# Nanobody variants against a Campylobacterales ribonuclease P protein

The target was the protein component of ribonuclease P, the enzyme that trims precursor tRNAs, from Campylobacterales. The sequence used may represent a single domain.

Target sequence: MITLKSKKDFDIVYKSPKKWHNPYFILFFKENLKSSRIGFCVSKKVGNAVCRNFVKRRLRNLYRNSMSNLISGDMVLLAKSGLDKAPYSTLQSSYNHALMRLKLLQTG

Starting nanobody (VHH, 116 residues): QLQLVESGGGLVQAGGSMRLSCAASGSISPYEMGWHRQAPGKQRELVAAIRNTITAFDDSVKGRFTISRDNTKNTVYLQMNSLKVEDTAVYYCARRVRGGNNEFYWGQGTQVTVSS

A model of the two together, with the target as the first chain:
């Protein structure tokens, strides 16, 4: 798992037209045939450090489980307040729906 | 089984142009297709890739090479302009294999030799 490191890299992904909102997070995706990287954005408004670490772990698991099926590119997952209270199965369904709607899954 | 057959390679003078073609035995439409090259004593490296309308190029070839495809003929093209001696290599056509491990189906390669 390779992570985005610089603000420039995040900004490029944020400007992509491939965006999907749901109640728990925003998914941004920028197709890039040379790299596949992930960024997690969990602001202090989401909660304290324990909560933010828990939220980040949940998002990491969603991405990790999908990595082999994604098209090449950079993703950012921006957490919303309340993500920590949702059942994981609900998060997984919401994530899978976003992947389908944005056409981020490899075919074949 | 997928077969990829490259053509168009050969000897060309520095500053010249050459077009490589890759004919696939099956559909290329939803897949990432690309050209990689291997110079003597070096690792195989990406030159150019295409998926739908999205393209990528190695920095050393940007502005000199273009990549295109014809989905009705299942063919991918590499147009190489302003060739340099450093472009000398075996050029391989590739189609990405699903699974996220940077696996590809490969052609047998075509030699491109750029003379000064």
């Amino acid at each position: 798992m390779i992570t985005l490191k610089s603000k420039k890299d995040f900004d490029i992904v944020y400007k992509s037209p491939k965006k999907w909102h749901n109640p728990y997070f925003i998914l941004f995706f920028k197709e890039n045939l040379k790299s596949s990287r992930i960024g997690f954005c969990v602001s202090k408004k989401v909660g304290n450090a324990v909560c933010r670490n828990f939220v980040k772990r949940r998002l990491r698991n969603l991405y990790r489980n999908s990595m082999s099926n994604l098209i090449s590119g950079d993703m950012v997952l921006l957490a919303k307040s309340g993500l920590d209270k949702a059942p994981y199965s609900t998060l997984q369904s919401s994530y899978n729906h976003a992947l389908m709607r944005l056409k981020l899954l490899q075919t074949g | 089984q997928l077969q990829l057959v490259e053509s168009g390679g050969g000897l060309v003078q520095a500053g010249g142009s050459m077009r490589l073609s890759c004919a696939a035995s099956g559909s290329i439409s939803p897949y990432e297709m690309g050209w990689h090259r291997q110079a003597p004593g070096k690792q195989r490296e990406l030159v150019a890739a295409i998926r739908n309308t999205i393209t990528a190029f190695d920095d050393s070839v940007k502005g000199r090479f273009t990549i295109s495809r014809d989905n009705t003929k299942n063919t991918v093209y590499l147009q190489m302009n302003s060739l340099k001696v450093e472009d000398t290599a075996v050029y391989y056509c590739a189609r990405r294999v699903r699974g996220g491990n940077n696996e590809f189906y490969w052609g047998q390669g075509t030699q491109v030799t750029v003379s000064s």

The starting site comprised target Glu31 on a strand, the following loop with Leu33 and Lys34, the stretch from Ser68 to Ile71, and the tail from Gln106 to Gly108. Numbering is sequential along each chain, with no antibody scheme, and residues belong to the nanobody unless identified as the target's.

All structures and outcomes here came from computed predictions, with nothing measured. Each candidate was made from, and compared with, the best design up to that point, called the parent sequence.

## CDR2 and the strand at target Glu31

Benchmarked against the parent sequence, the CDR2 edit Arg51→Lys ranked lower for predicted binding. Arg51 had formed a salt bridge with target Glu31 while lying against target Leu33 and Ile71. The candidate could not be placed reliably, but since lysine kept the charge, arginine's reach or flat guanidinium group probably mattered too.

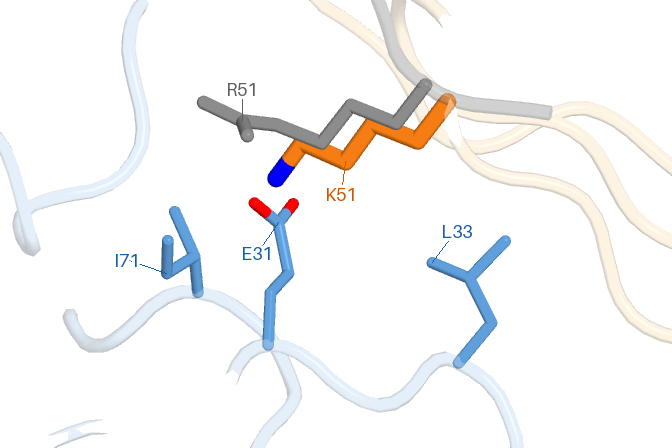
Arg51→Lys beside target Glu31, Leu33 and Ile71, with the old side chain gray, the new one orange and target residues blue. The close-ups each come from a single predicted structure, whose polar contacts are dashed; the discussion ignores those that don't recur across predictions.

With Arg51→Tyr, the nanobody was predicted to bind more weakly than the parent sequence. Its pose was uncertain, though a neutral ring could not have replaced the salt bridge to target Glu31.

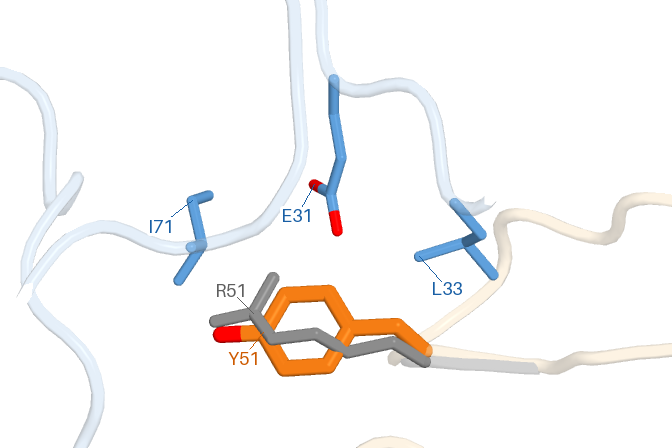
Arg51→Tyr laid onto the parent's pose, near target Glu31, Leu33 and Ile71.

The candidate pairing Arg51→Met with Ile54→Met underperformed the parent sequence in modelled binding. Ile54, also in CDR2, had rested on target Glu31 and Leu33. Flexible methionines replaced both a charge and a branched side chain, and no dependable pose emerged to suggest which mattered more.

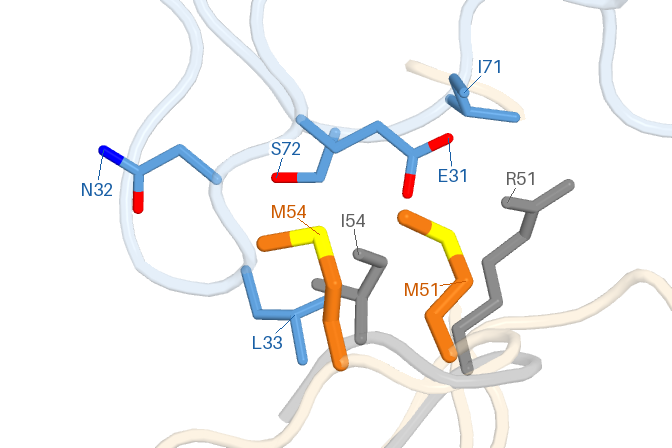
Arg51→Met and Ile54→Met near target Glu31, Leu33 and Ile71.

The outcome of Ala49→Gln in CDR2 was a predicted loss of engagement. The alanine methyl had touched target Leu33. A longer, polar side chain may have fitted poorly against that leucine, although its placement was unresolved.

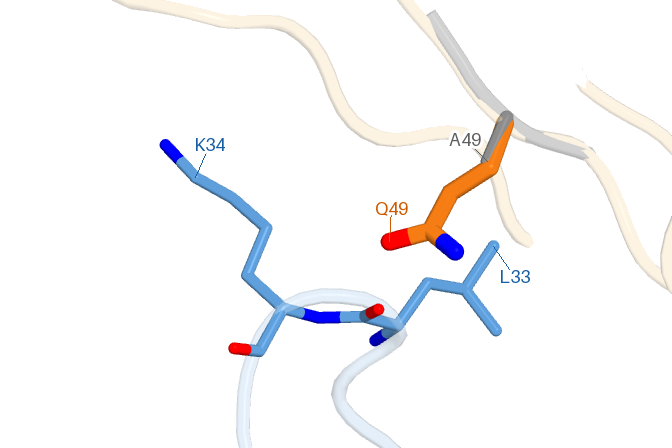
Ala49→Gln laid onto the parent's pose, near target Leu33 and Lys34.

Ile54→Phe, together with Arg98→Met in CDR3, ranked below the parent sequence for predicted binding. Arg98 had lain along the target's tail and hydrogen-bonded to the backbone of target Gly108. Methionine could not donate that bond, and phenylalanine added bulk near target Glu31 and Leu33. The pose was doubtful, and either edit could have been responsible.

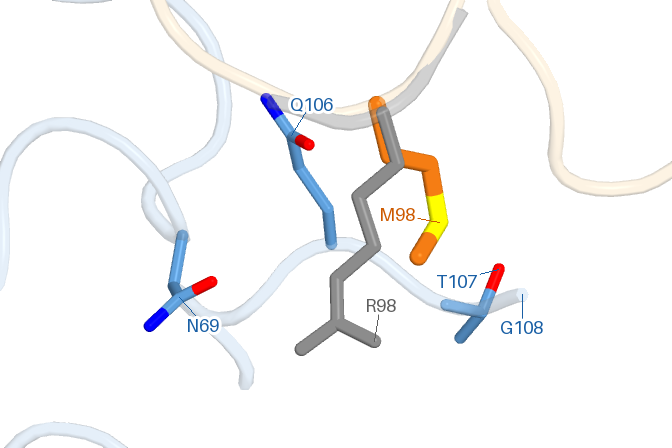
Arg98→Met laid onto the parent's pose, near target Gln106, Thr107 and Gly108.

Ala49→Phe with Ile54→Val was expected to bind more weakly than the parent sequence. Both positions had touched target Leu33, and one side chain grew while the other shrank. Crowding at position 49 would agree with the glutamine result, but there was no trustworthy structure to confirm it.

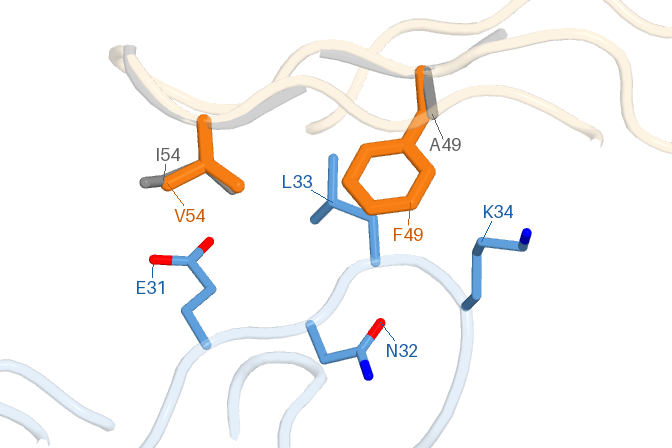
Ala49→Phe and Ile54→Val laid onto the parent's pose, near target Glu31, Leu33 and Lys34.

## CDR1 and the backbone of target Leu33

The Glu32→Gln candidate outperformed the parent sequence in modelled binding, and this CDR1 edit was carried forward. Glutamate had simply leaned on target Leu33, whereas glutamine also hydrogen-bonded to its backbone. An amide can donate a hydrogen bond where a carboxylate cannot, and removing a negative charge near target Glu31 may also have helped. In CDR3, Arg96 reached target Leu70 and Ser72, while Gly99 lost its bond to target Gln106.

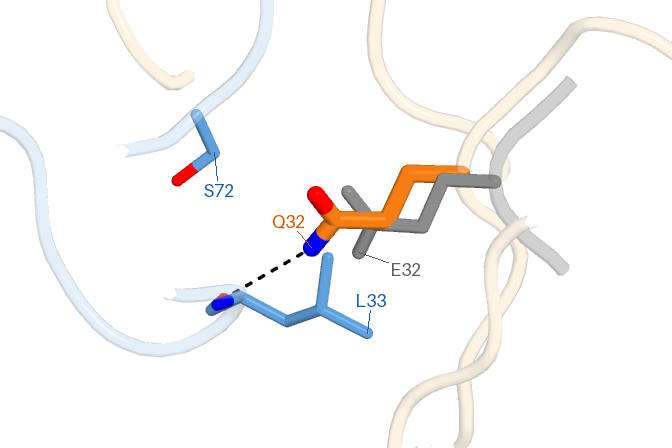
Glu32→Gln near target Leu33 and Ser72.

## CDR3 between the target's helix and tail

For Arg98→Gly, the predicted outcome was an improvement in engagement, and the edit joined the parent sequence. Arg98 had by then rested only on target Gln106, and glycine merely grazed the surface. Around it, the Val97 backbone bonded to target Gln106, and Gly99 traded its bond with target Ser68 for bonds with target Ser36 and Leu70, while Arg96 released that leucine. Glycine's flexibility plausibly let the loop settle more favorably.

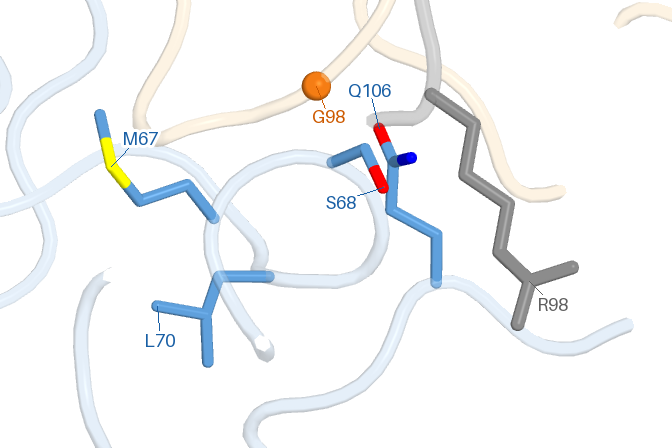
Arg98→Gly, with the old binder laid onto the new pose, near target Met67, Ser68, Leu70 and Gln106.

Set against the parent sequence, Phe57→Ile in CDR2 plus Val97→Pro in CDR3 ranked lower for computed binding. Position 57 kept its backbone bond to target Lys34. Proline, which lacks a backbone NH, lost valine's bond to target Gln106, and Gly99 lost its bond to target Ser36. This pointed toward the proline, though neither edit was tested alone.

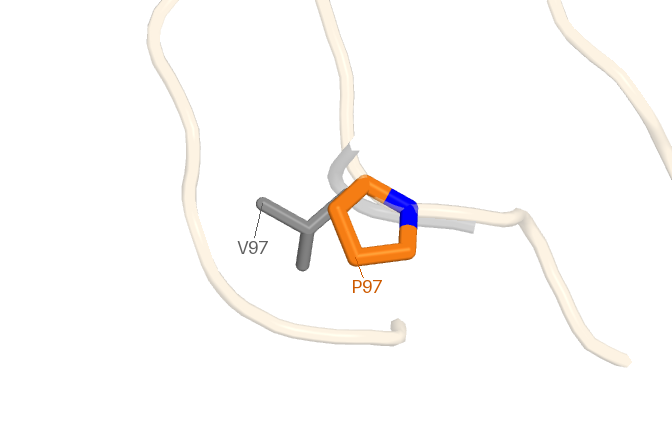
Val97→Pro, with no target residue close enough to be drawn.

Asn101→Gly and the parent sequence were predicted to bind about equally, and the edit was not retained. Asparagine had only brushed target Met67 and Ser68, so there was apparently little to lose. Glycine still skimmed target Met67, and a new backbone bond from Gly99 to that residue brought no evident benefit.

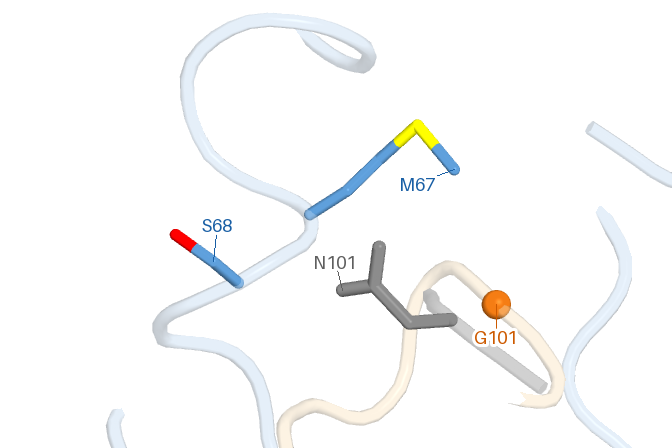
Asn101→Gly near target Met67 and Ser68.

## CDR1 and CDR2 around target Leu33 and the tail

The candidate with Pro30→Ser and Gln32→Trp underperformed the parent sequence by a wide margin in predicted binding. Pro30 had sat against target Thr107 and Gly108, and Gln32 had bonded to the backbone of target Leu33. No reliable pose was found. A bulky indole in the amide's place was a plausible cause, but its effect was not isolated.

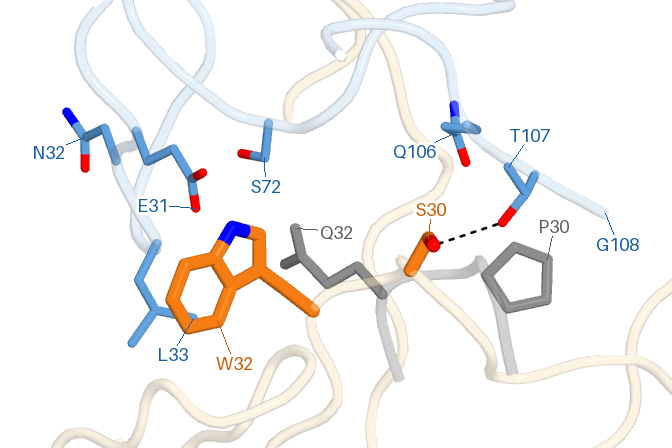
Pro30→Ser and Gln32→Trp near target Leu33, Ser72, Thr107 and Gly108.

The outcome of Gln32→Tyr was a large loss in predicted engagement. Tyrosine touched target Leu33, Ile71 and Ser72 and hydrogen-bonded to target Glu31 and the backbone of target Ser72, but gave up the bond to target Leu33. Ile54 also left target Glu31, and Val97 lost its bond to target Gln106. The ring seemed to gain its contacts by disturbing a better arrangement.

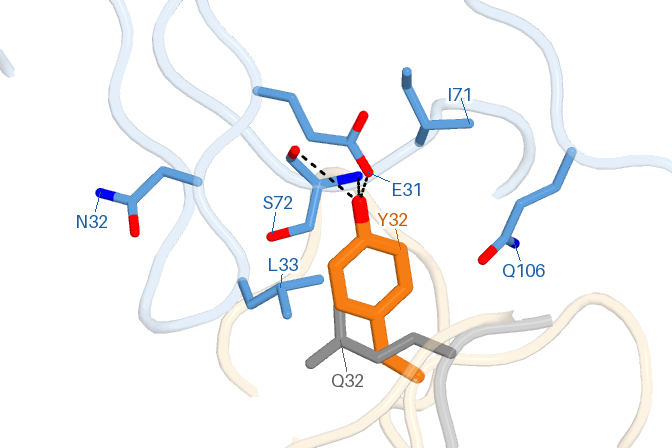
Gln32→Tyr near target Glu31, Leu33, Ile71 and Ser72.

Gln32→Ile combined with Ala56→Val ranked far below the parent sequence for predicted binding. Isoleucine had no side-chain donor for the backbone of target Leu33, and valine enlarged a CDR2 residue that had nestled against target Leu33 and Lys34. With the pose uncertain, either change could have contributed.

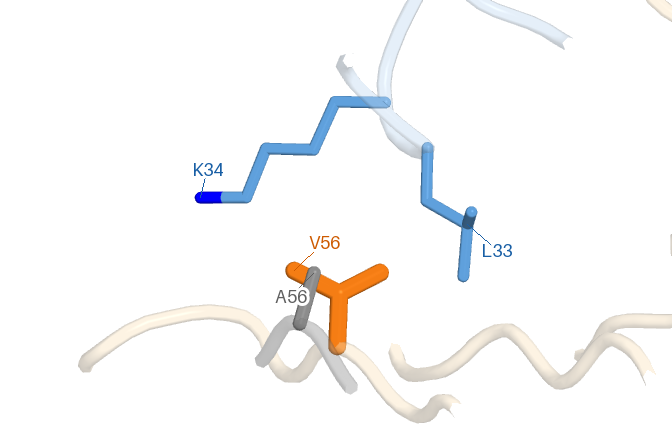
Ala56→Val near target Leu33 and Lys34.

Pro30→Leu with Arg51→Tyr was computed to bind more weakly than the parent sequence. Leucine kept contact with target Thr107 but not target Gly108. Tyrosine still lay against target Leu33 and Ile71, but the salt bridge to target Glu31 disappeared, as did Ile54's contact with that glutamate.

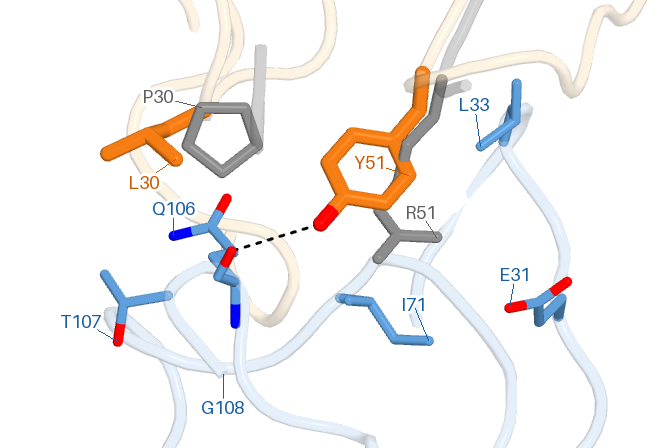
Pro30→Leu and Arg51→Tyr near target Glu31, Leu33, Ile71 and Thr107.

Pro30→Leu alone roughly paralleled the parent sequence in modelled binding and was not kept. Again the contact with target Thr107 survived and that with target Gly108 went. The latter appeared dispensable, which implicated Tyr51 in the preceding loss.

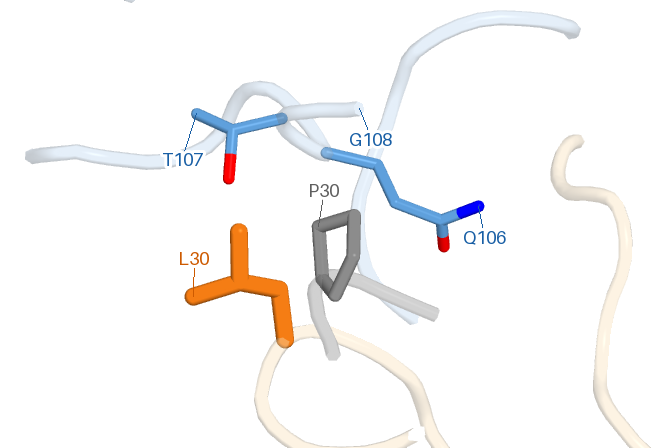
Pro30→Leu near target Gln106, Thr107 and Gly108.

Arg51→Tyr alone, now on the parent sequence carrying Gln32 and Gly98, gave a predicted loss of engagement. The ring preserved the packing against target Leu33 and Ile71 without the salt bridge, and Val97 lost its bond to target Gln106. Hydrophobic contact at position 51 apparently could not substitute for pairing with target Glu31.

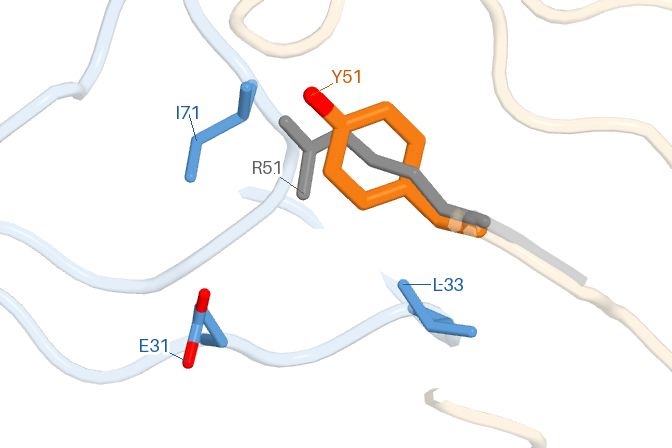
Arg51→Tyr near target Glu31, Leu33 and Ile71.

## CDR3 and the surface around target Ser36 and Met67

Benchmarked against the parent sequence, Asp58→Tyr in CDR2 with Gly100→Gln in CDR3 ranked higher for predicted binding, and both edits were carried forward. Asp58 had scarcely reached target Lys34, and tyrosine made no lasting contact. Gly100 had offered only a backbone bond to target Met67, a role that passed to Gly99 as it released target Ser36 and Leu70.

Gln100 fitted against target Met1, Ile2, Ser36, Tyr63 and Met67, hydrogen-bonding to the tyrosine and to the backbones of the isoleucine and serine. Arg96 also gained bonds to target Leu70 and Gln106. Glutamine's aliphatic stem and polar tip seemed suited to this mixed surface, though this candidate did not separate the edits.

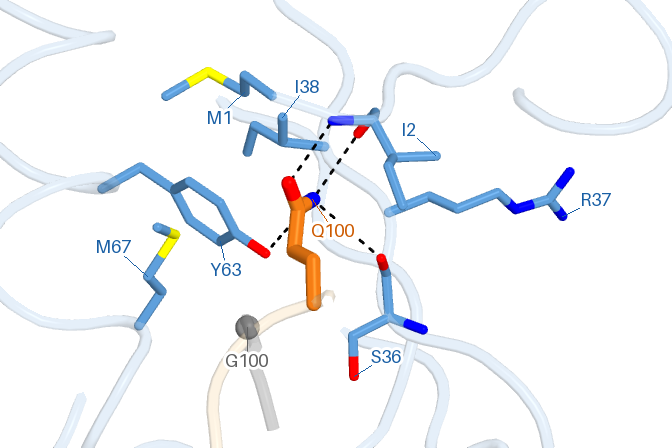
Gly100→Gln near target Met1, Ile2, Ser36, Tyr63 and Met67.

With Arg96→Ser in CDR3, predicted binding was far weaker than for the parent sequence. Arginine had hydrogen-bonded to target Ser36, Gln106 and the Leu70 backbone while resting on target Ser72. Serine hardly reached target Gln106, and Val97 and Gly99 lost their backbone bonds to the target. The long side chain probably both bridged separate target loops and positioned CDR3.

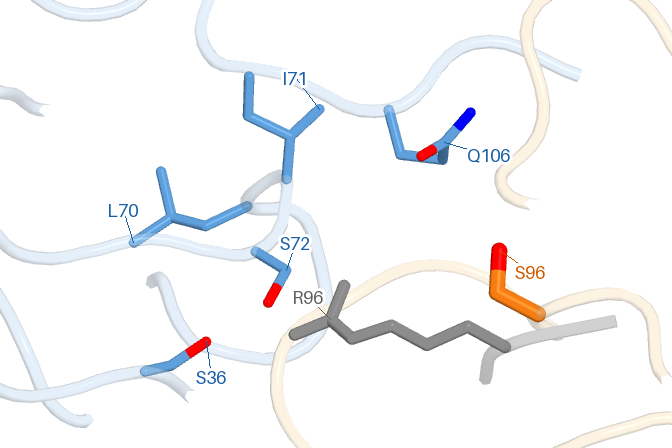
Arg96→Ser near target Ser36, Leu70, Ser72 and Gln106.

The reversion Gln100→Gly underperformed the parent sequence in modelled binding and was not adopted. Glycine recovered its backbone bond to target Met67 but gave up glutamine's contacts with target Met1, Ile2, Ser36 and Tyr63, and Arg96 lost its bonds to target Leu70 and Gln106. Because Tyr58 stayed, this isolated a contribution from Gln100. Any benefit from Tyr58 remained unproven.

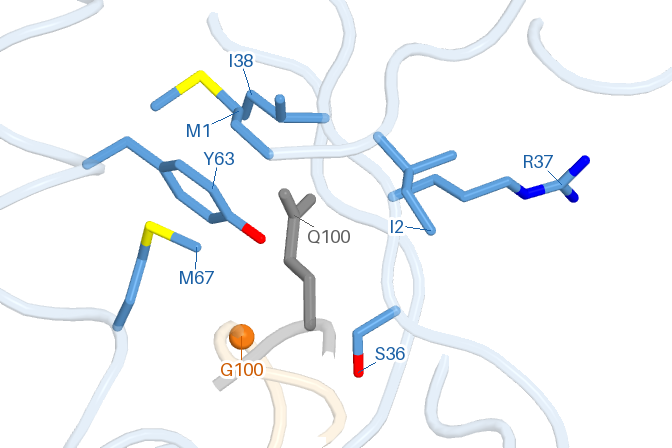
Gln100→Gly near target Met1, Ile2, Ser36, Tyr63 and Met67.

## The interface as a whole

The best design carried Glu32→Gln, Asp58→Tyr, Arg98→Gly and Gly100→Gln. It ranked far above the start for predicted binding, and its interface was modelled with confidence.

Final sequence: QLQLVESGGGLVQAGGSMRLSCAASGSISPYQMGWHRQAPGKQRELVAAIRNTITAFYDSVKGRFTISRDNTKNTVYLQMNSLKVEDTAVYYCARRVGGQNNEFYWGQGTQVTVSS

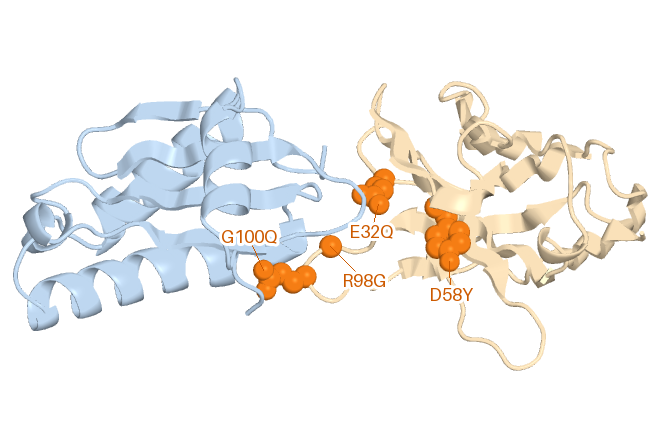
The final complex, with the target pale blue, the nanobody pale orange and side chains that differ from the start as orange spheres.

Around target Glu31 and Leu33, the predictions favored arginine at nanobody position 51 for the salt bridge and glutamine at 32 for the bond to the target backbone. Small Ala49 and Ala56 and branched Ile54 completed the packing, although positions 54 and 56 were only changed alongside other edits. In CDR3, the predictions favored a long, hydrogen-bonding arginine at 96, a flexible glycine at 98 and a glutamine at 100 reaching toward the target's N terminus and Tyr63, with the backbones of Val97 and Gly99 free to bond.

They disfavored lysine or tyrosine at 51, acidic or aromatic residues at 32, larger side chains at 49, a short one at 96 and possibly proline at 97. Leucine at 30 and glycine at 101 were tolerated without a predicted gain.